The target is a DUF5050 domain-containing protein from a Bacillus species, possibly just one domain of it. The site consists mostly of beta strands, including one near the start of the chain whose edge is available for backbone pairing.

Target sequence: MSYFQTIRGVDAENLYYIDENEHLYQVNKQNGNETRITDQKFSSIHVDENWIYYLNSGDNYHLYKMKKNGEDNQLLVKQEISDIHLLDNWIYSKIDGNQDIYRVKTDGTENRLFSKHI

Starting design, a 93-residue minibinder: DEEEEEEEFIELFNKPLSKKAKKKIKKLFKKFSKGKYSKKFKKFLEDFFEKLMKKPITKNSPITITVPKDFSKEDRKALLKLLAELEDIIQKQ

Here is the predicted structure of the unmutated complex.
């Protein structure tokens, strides 16, 4: 039996993958232990030291963040997003079906259009 | 300036794997190929490296793999270690 896995992120301590059921697994790099820290569904993630930023496939691909232990799950942007990138304290996002780029601060403030028709 | 930031963001989404990153990936796979791992894992490693190098990889492209169900616990642990190091190289390019 073979199964599909999507590797999406790494931090100093962990590797993250999303399984075929859209569940996130946190893998400790030193011992290989795998932990499922939440029941949320994921289509993509990016991580910094303290947070996991992700598109929630169970909630219309809206942008969320949560702590590394699965707590403090917060909605950041209520908008259907196709792709994200974390740079410094900004999350840049592409809206499905167009070339517009939005950005929001990692604390959820200052969500606005960054570029139109790239 | 806003125009410069926009251009940098677009390049990050679409930027192909750098020559330096490709060299690091080759070294990584060579290290694992020389390690004390099962024949099954080493065969998987060869196939995976071949497929990986045939496709353009960008910083935002997920790595998607089919994991053999008959991997031992040891094989799976080796795979996850390889993937963690590989993703580190890609994210830091």
């Amino acid at each position: 039996m073979s199964y599909f896995q999507t590797i999406r992120g790494v931090d100093a301590e962990n590797l993250y993958y999303i399984d075929e059921n859209e569940h996130l697994y946190q893998v400790n790099k030193q011992n290989g232990n795998e932990t499922r820290i939440t029941d949320q569904k994921f289509s993509s993630i990016h991580v910094d030291e303290n947070w996991i930023y992700y598109l929630n496939s169970g909630d219309n691909y809206h942008l969320y963040k949560m702590k590394k232990n699965g707590e403090d799950n917060q909605l950041l942007v209520k908008q259907e997003i196709s792709d994200i990138h974390l740079l410094d304290n900004w999350i840049y996002s592409k809206i499905d079906g167009n070339q517009d780029i939005y950005r929001v601060k990692t604390d959820g403030t200052e969500n606005r259009l960054f570029s139109k028709h790239i | 300036d806003e125009e410069e930031e926009e251009e940098e963001f677009i390049e990050l989404f679409n930027k192909p794997l750098s020559k330096k990153a490709k060299k690091k990936i080759k070294k990584l796979f060579k290290k694992f190929s020389k390690g004390k791992y099962s024949k099954k894992f080493k065969k998987f490693l060869e196939d995976f490296f071949e497929k990986l190098m045939k496709k353009p990889i960008t910083k935002n492209s997920p790595i998607t793999i089919t994991v053999p169900k008959d991997f031992s616990k040891e094989d799976r642990k080796a795979l996850l270690k390889l993937l963690a190091e590989l993703e580190d190289i890609i994210q830091k390019q």

The binder lays its first strand alongside target residues Y3 to I7. Its fourth helix covers the neighbouring surface around target L15, V27 and E34, while its first helix meets target H85, Y92 and I101. Every structure and binding effect described here is computed, and none is measured. Each round starts from the baseline, the best design so far.

Problem: What does R76K, a swap of positive residues in the binder's fourth helix, do?

Solution: Predicted affinity falls, so arginine stays. Lysine keeps the salt bridge to target E34 but loses the hydrogen bonds to target Y3 and Y17. Arginine's broad tip can probably serve the tyrosines and the glutamate at once.

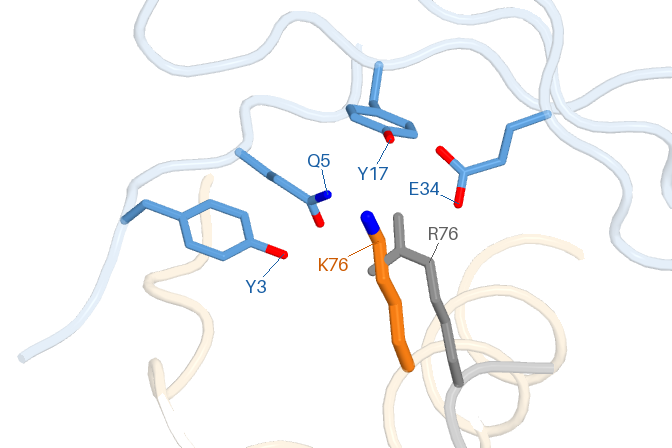
R76K beside target Y3, Y17 and E34, with the old side chain gray, the new one orange and target residues blue. Here and below, any dashes link polar atoms that lie close in one sampled model; the text follows the consensus of the predictions, so the two can differ.

Problem: How does L80V, a turn further along that helix, fare?

Solution: It ranks lower and is dropped. Leucine touches target V27 and E34, whereas the shorter valine reaches only V27. Binder R76 also loses its bond to target Y17, and binder A84 its contact with target L15, suggesting that reach matters here.

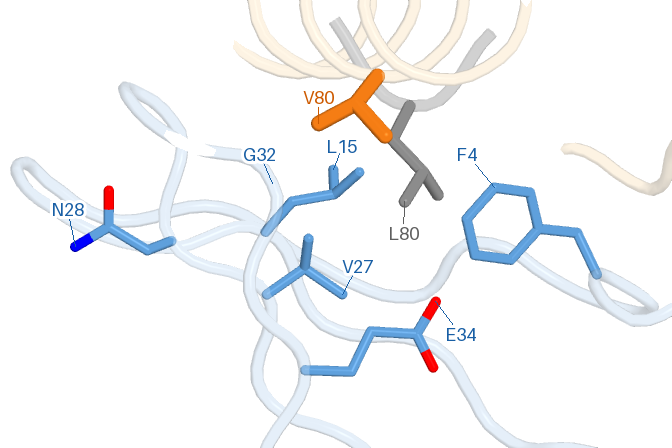
L80V among target L15, V27 and E34.

Problem: What comes of V67I in the binder's first strand?

Solution: It outperforms the baseline in silico and is carried forward. Isoleucine keeps the backbone bond to target Y3 and the contact with Q5, though it stops packing against Y3. Binder K69 now meets that tyrosine, and binder K77 touches target G32 and hydrogen-bonds to N33, so the benefit may be indirect.

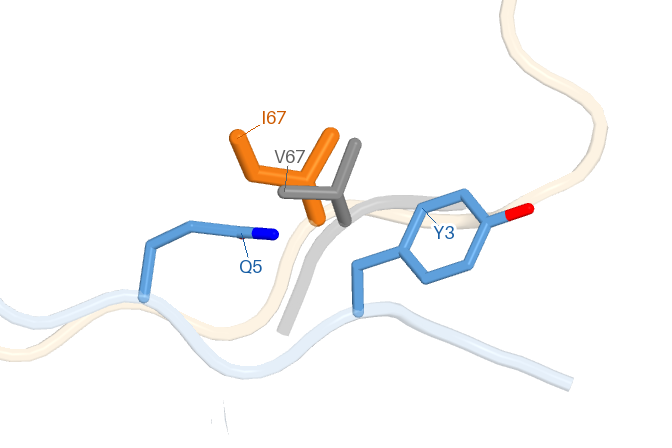
V67I next to target Y3 and Q5.

Problem: What about I63V, in the loop leading into that strand?

Solution: This change is expected to reduce affinity, and I63 remains. Both residues pair with the backbone of target I7 and rest against it, so the contacts leave the drop unexplained.

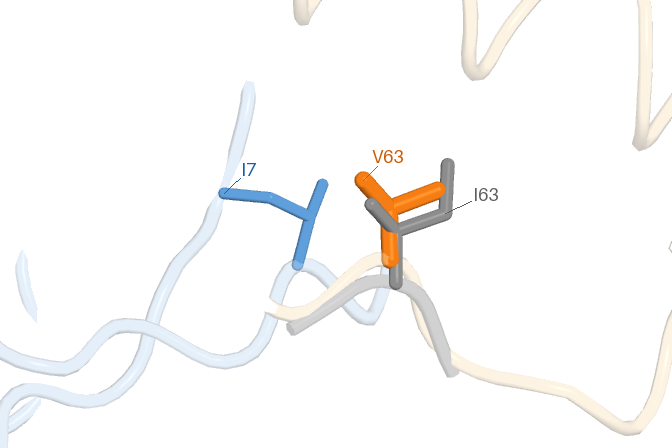
I63V beside target I7.

Problem: How does the design respond to T66A in the first strand?

Solution: Predicted affinity rises, and A66 joins I67 in the baseline. Threonine leans on target S2, while alanine meets target F4 instead. A small nonpolar group may sit more comfortably by that aromatic ring.

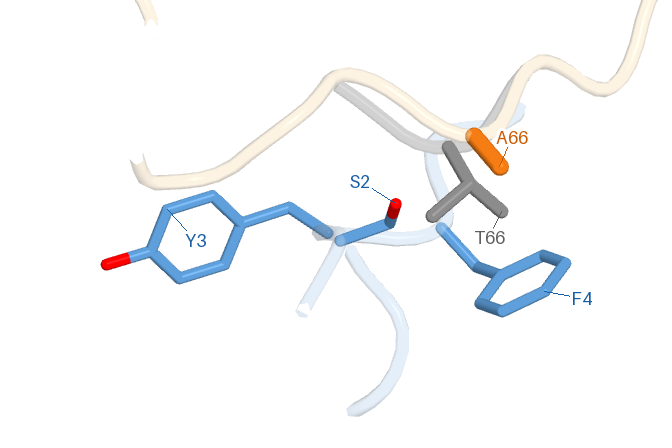
T66A alongside target S2, Y3 and F4.

Problem: What does R76K do on this updated baseline?

Solution: It ranks far lower and is set aside. The salt bridge to target E34 again survives, and the hydrogen bond to target Y17 again disappears. New contacts from the first helix to target R103, F114 and I118 evidently do not compensate.

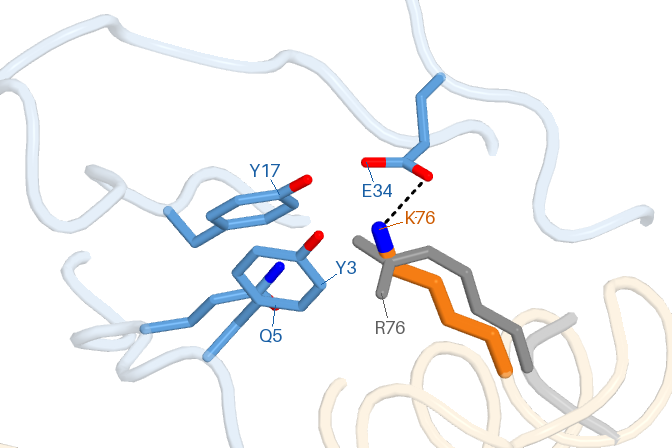
R76K with target Y3, Q5, Y17 and E34.

Problem: Does I65V, in the first strand, make a difference?

Solution: The ranking is about the same, so the baseline stands. Either residue makes the backbone hydrogen bond to target Q5, which needs no particular side chain. The first helix picks up contacts with target H85, R103 and F114, to no clear effect.

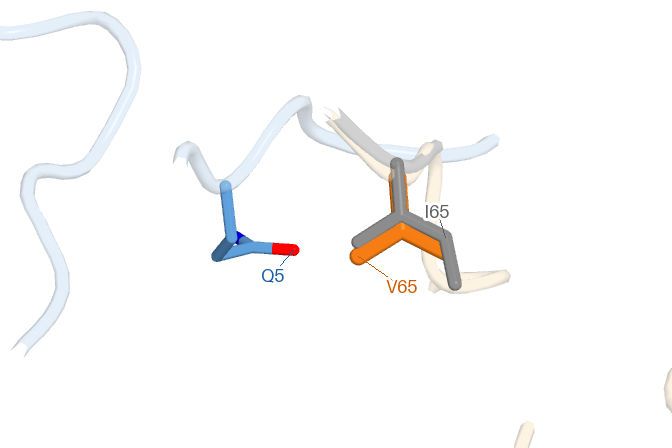
I65V beside target Q5.

Problem: What happens with F9D in the binder's first helix?

Solution: The variant underperforms in silico and is not kept. Phenylalanine lies against target I101 and F114, while aspartate only grazes F114. A short, charged group is probably a poor match for this greasy patch, even though binder F13 gains contacts nearby.

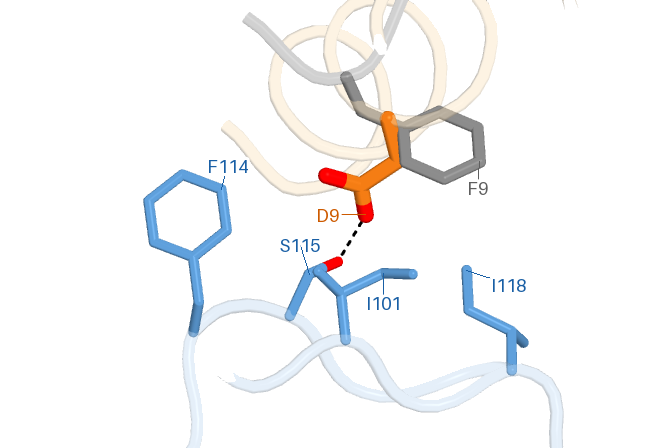
F9D near target I101 and F114.

Problem: Where does L80P, in the fourth helix, land?

Solution: Far lower in the ranking, leaving the baseline as it is. Leucine's contacts with target V27 and E34 give way to a complex that cannot be modelled reliably. Proline lacks a backbone hydrogen-bond donor and likely disrupts the helix.

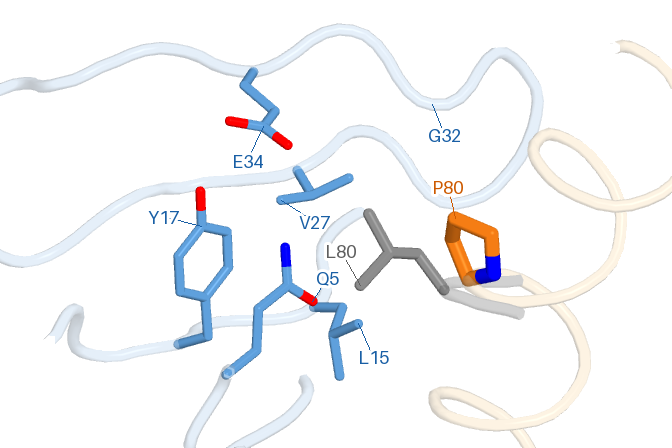
L80P with target L15, V27 and E34.

Problem: What follows from F9Y, which adds a hydroxyl to the ring in the first helix?

Solution: Predicted affinity falls sharply, and F9 stays. The binder is modelled in a different pose, with residue 9 leaving target I101 and F114 to touch F4 and pair with the backbone of Q5. Binder I67 loses its contact with target Q5. As with aspartate, added polarity may suit the original patch poorly.

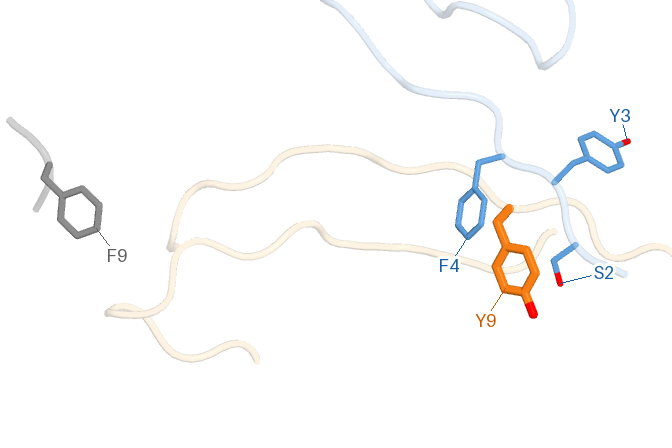
F9Y near target S2, Y3 and F4, with the old binder laid onto the new pose.

Problem: How does P68A, at the end of the first strand, compare?

Solution: It underperforms in silico by a wide margin and is discarded. Both residues merely brush target M1 and S2, so contacts offer no explanation. Proline's rigidity may help hold the binder's own shape.

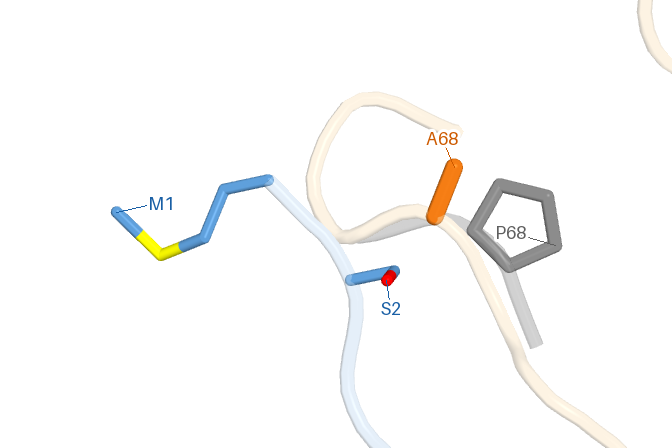
P68A beside target M1 and S2.

Problem: What is the effect of E87K, a charge reversal in the fourth helix?

Solution: It is expected to reduce affinity greatly, so E87 is retained. Glutamate fits against target I7, G9 and V10, but the lysine variant has no dependable placement. With no salt bridge seen for E87, it is unclear whether charge or shape is responsible.

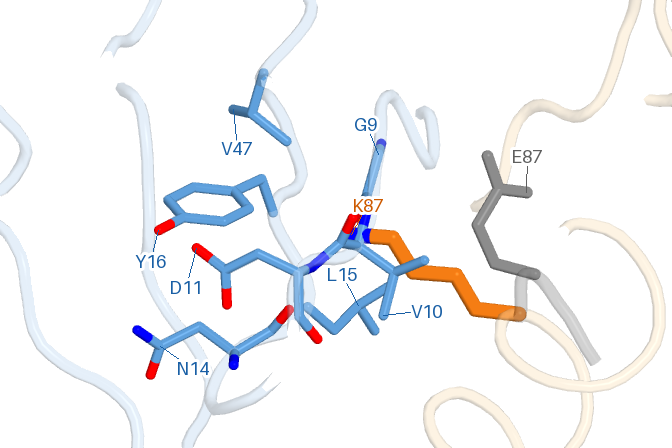
E87K near target G9, V10 and L15, with the variant laid onto the earlier design's pose.

Problem: What does N60V do in the loop before the first strand?

Solution: Predicted affinity holds roughly steady, and N60 stays. Valine settles against target H85, which asparagine hardly reaches in this baseline, but the closer contact brings no clear advantage.

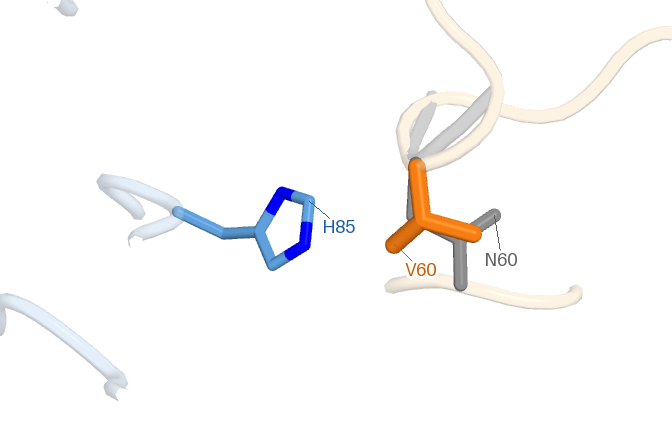
N60V next to target H85.

Problem: How does R76Y fare in the fourth helix?

Solution: It ranks far lower and is rejected. Arginine bonds to target Y17 and E34, whereas the tyrosine variant yields no trustworthy pose. Taken with the lysine results, this suggests the position needs both positive charge and arginine's hydrogen-bonding reach.

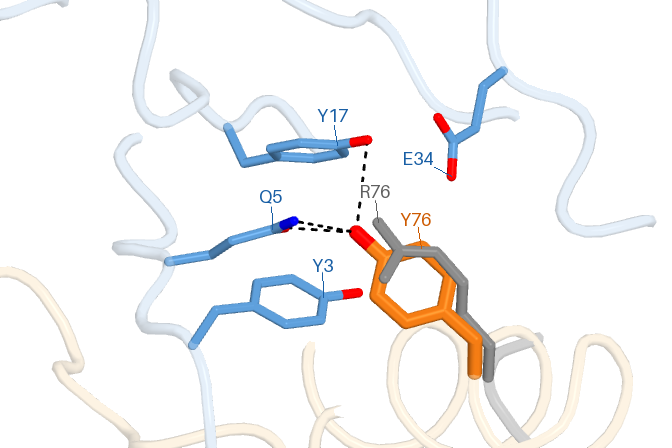
R76Y among target Y3, Y17 and E34.

Problem: What comes of L80H in the same helix?

Solution: It ranks higher and becomes the baseline. Histidine keeps the contact with target V27, trades E34 for L15, and adds a hydrogen bond to target Q5. Binder I65 gains contact with target Q5, and binder I67 and R76 with target Y3, although binder K77 and K81 lose bonds to target N33 and Q30. The ring seems to combine packing with a polar partner for Q5, which leucine, valine and proline side chains cannot offer.

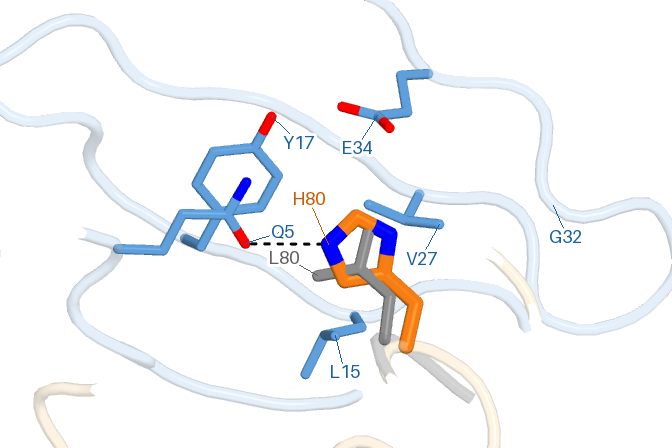
L80H among target Q5, L15, V27 and E34.

Problem: With H80 in place, what does I65V do in the first strand?

Solution: Predicted affinity is again essentially unchanged, and I65 remains. Both residues pair with and touch target Q5. Binder H80 gains contact with target E34, while binder K77 lets go of target N31 and G32.

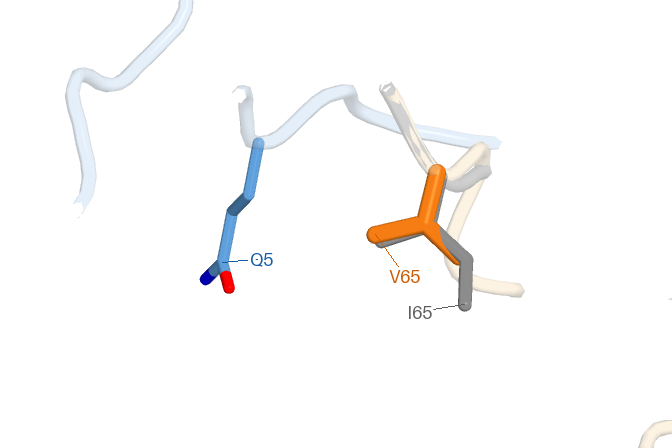
I65V alongside target Q5.

The best design overall carries T66A, V67I and L80H. It ranks far higher than the start, and its interface is predicted with confidence.

Final sequence: DEEEEEEEFIELFNKPLSKKAKKKIKKLFKKFSKGKYSKKFKKFLEDFFEKLMKKPITKNSPITIAIPKDFSKEDRKALHKLLAELEDIIQKQ

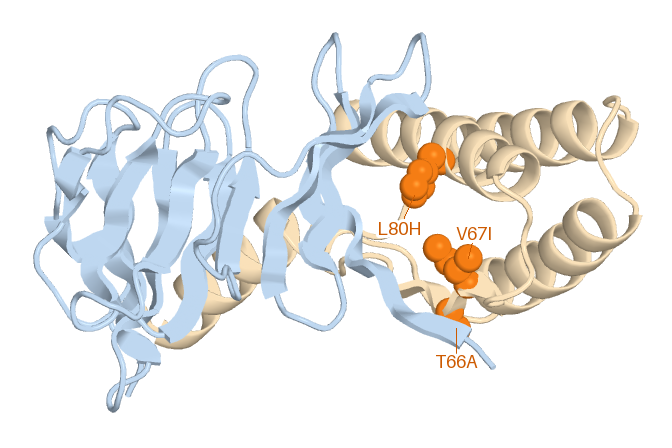
The final complex, with the target pale blue, the binder pale orange and side chains that differ from the start as orange spheres.

So what does this target want? The predictions favor a binder that pairs its backbone, at positions 63, 65 and 67, with target I7, Q5 and Y3. Along that stretch of the binder they prefer isoleucine to valine at 63 and 67, alanine to threonine at 66, and proline to alanine at 68. Valine is tolerated at 60 and 65.

On the binder's helices, they favor arginine at 76 for target Y3, Y17 and E34, histidine at 80 for target Q5, L15 and V27, glutamate at 87 against target I7 and V10, and phenylalanine at 9 by target I101. The changes predicted to be worth avoiding are aspartate or tyrosine at 9, lysine or tyrosine at 76, valine or proline at 80, and lysine at 87.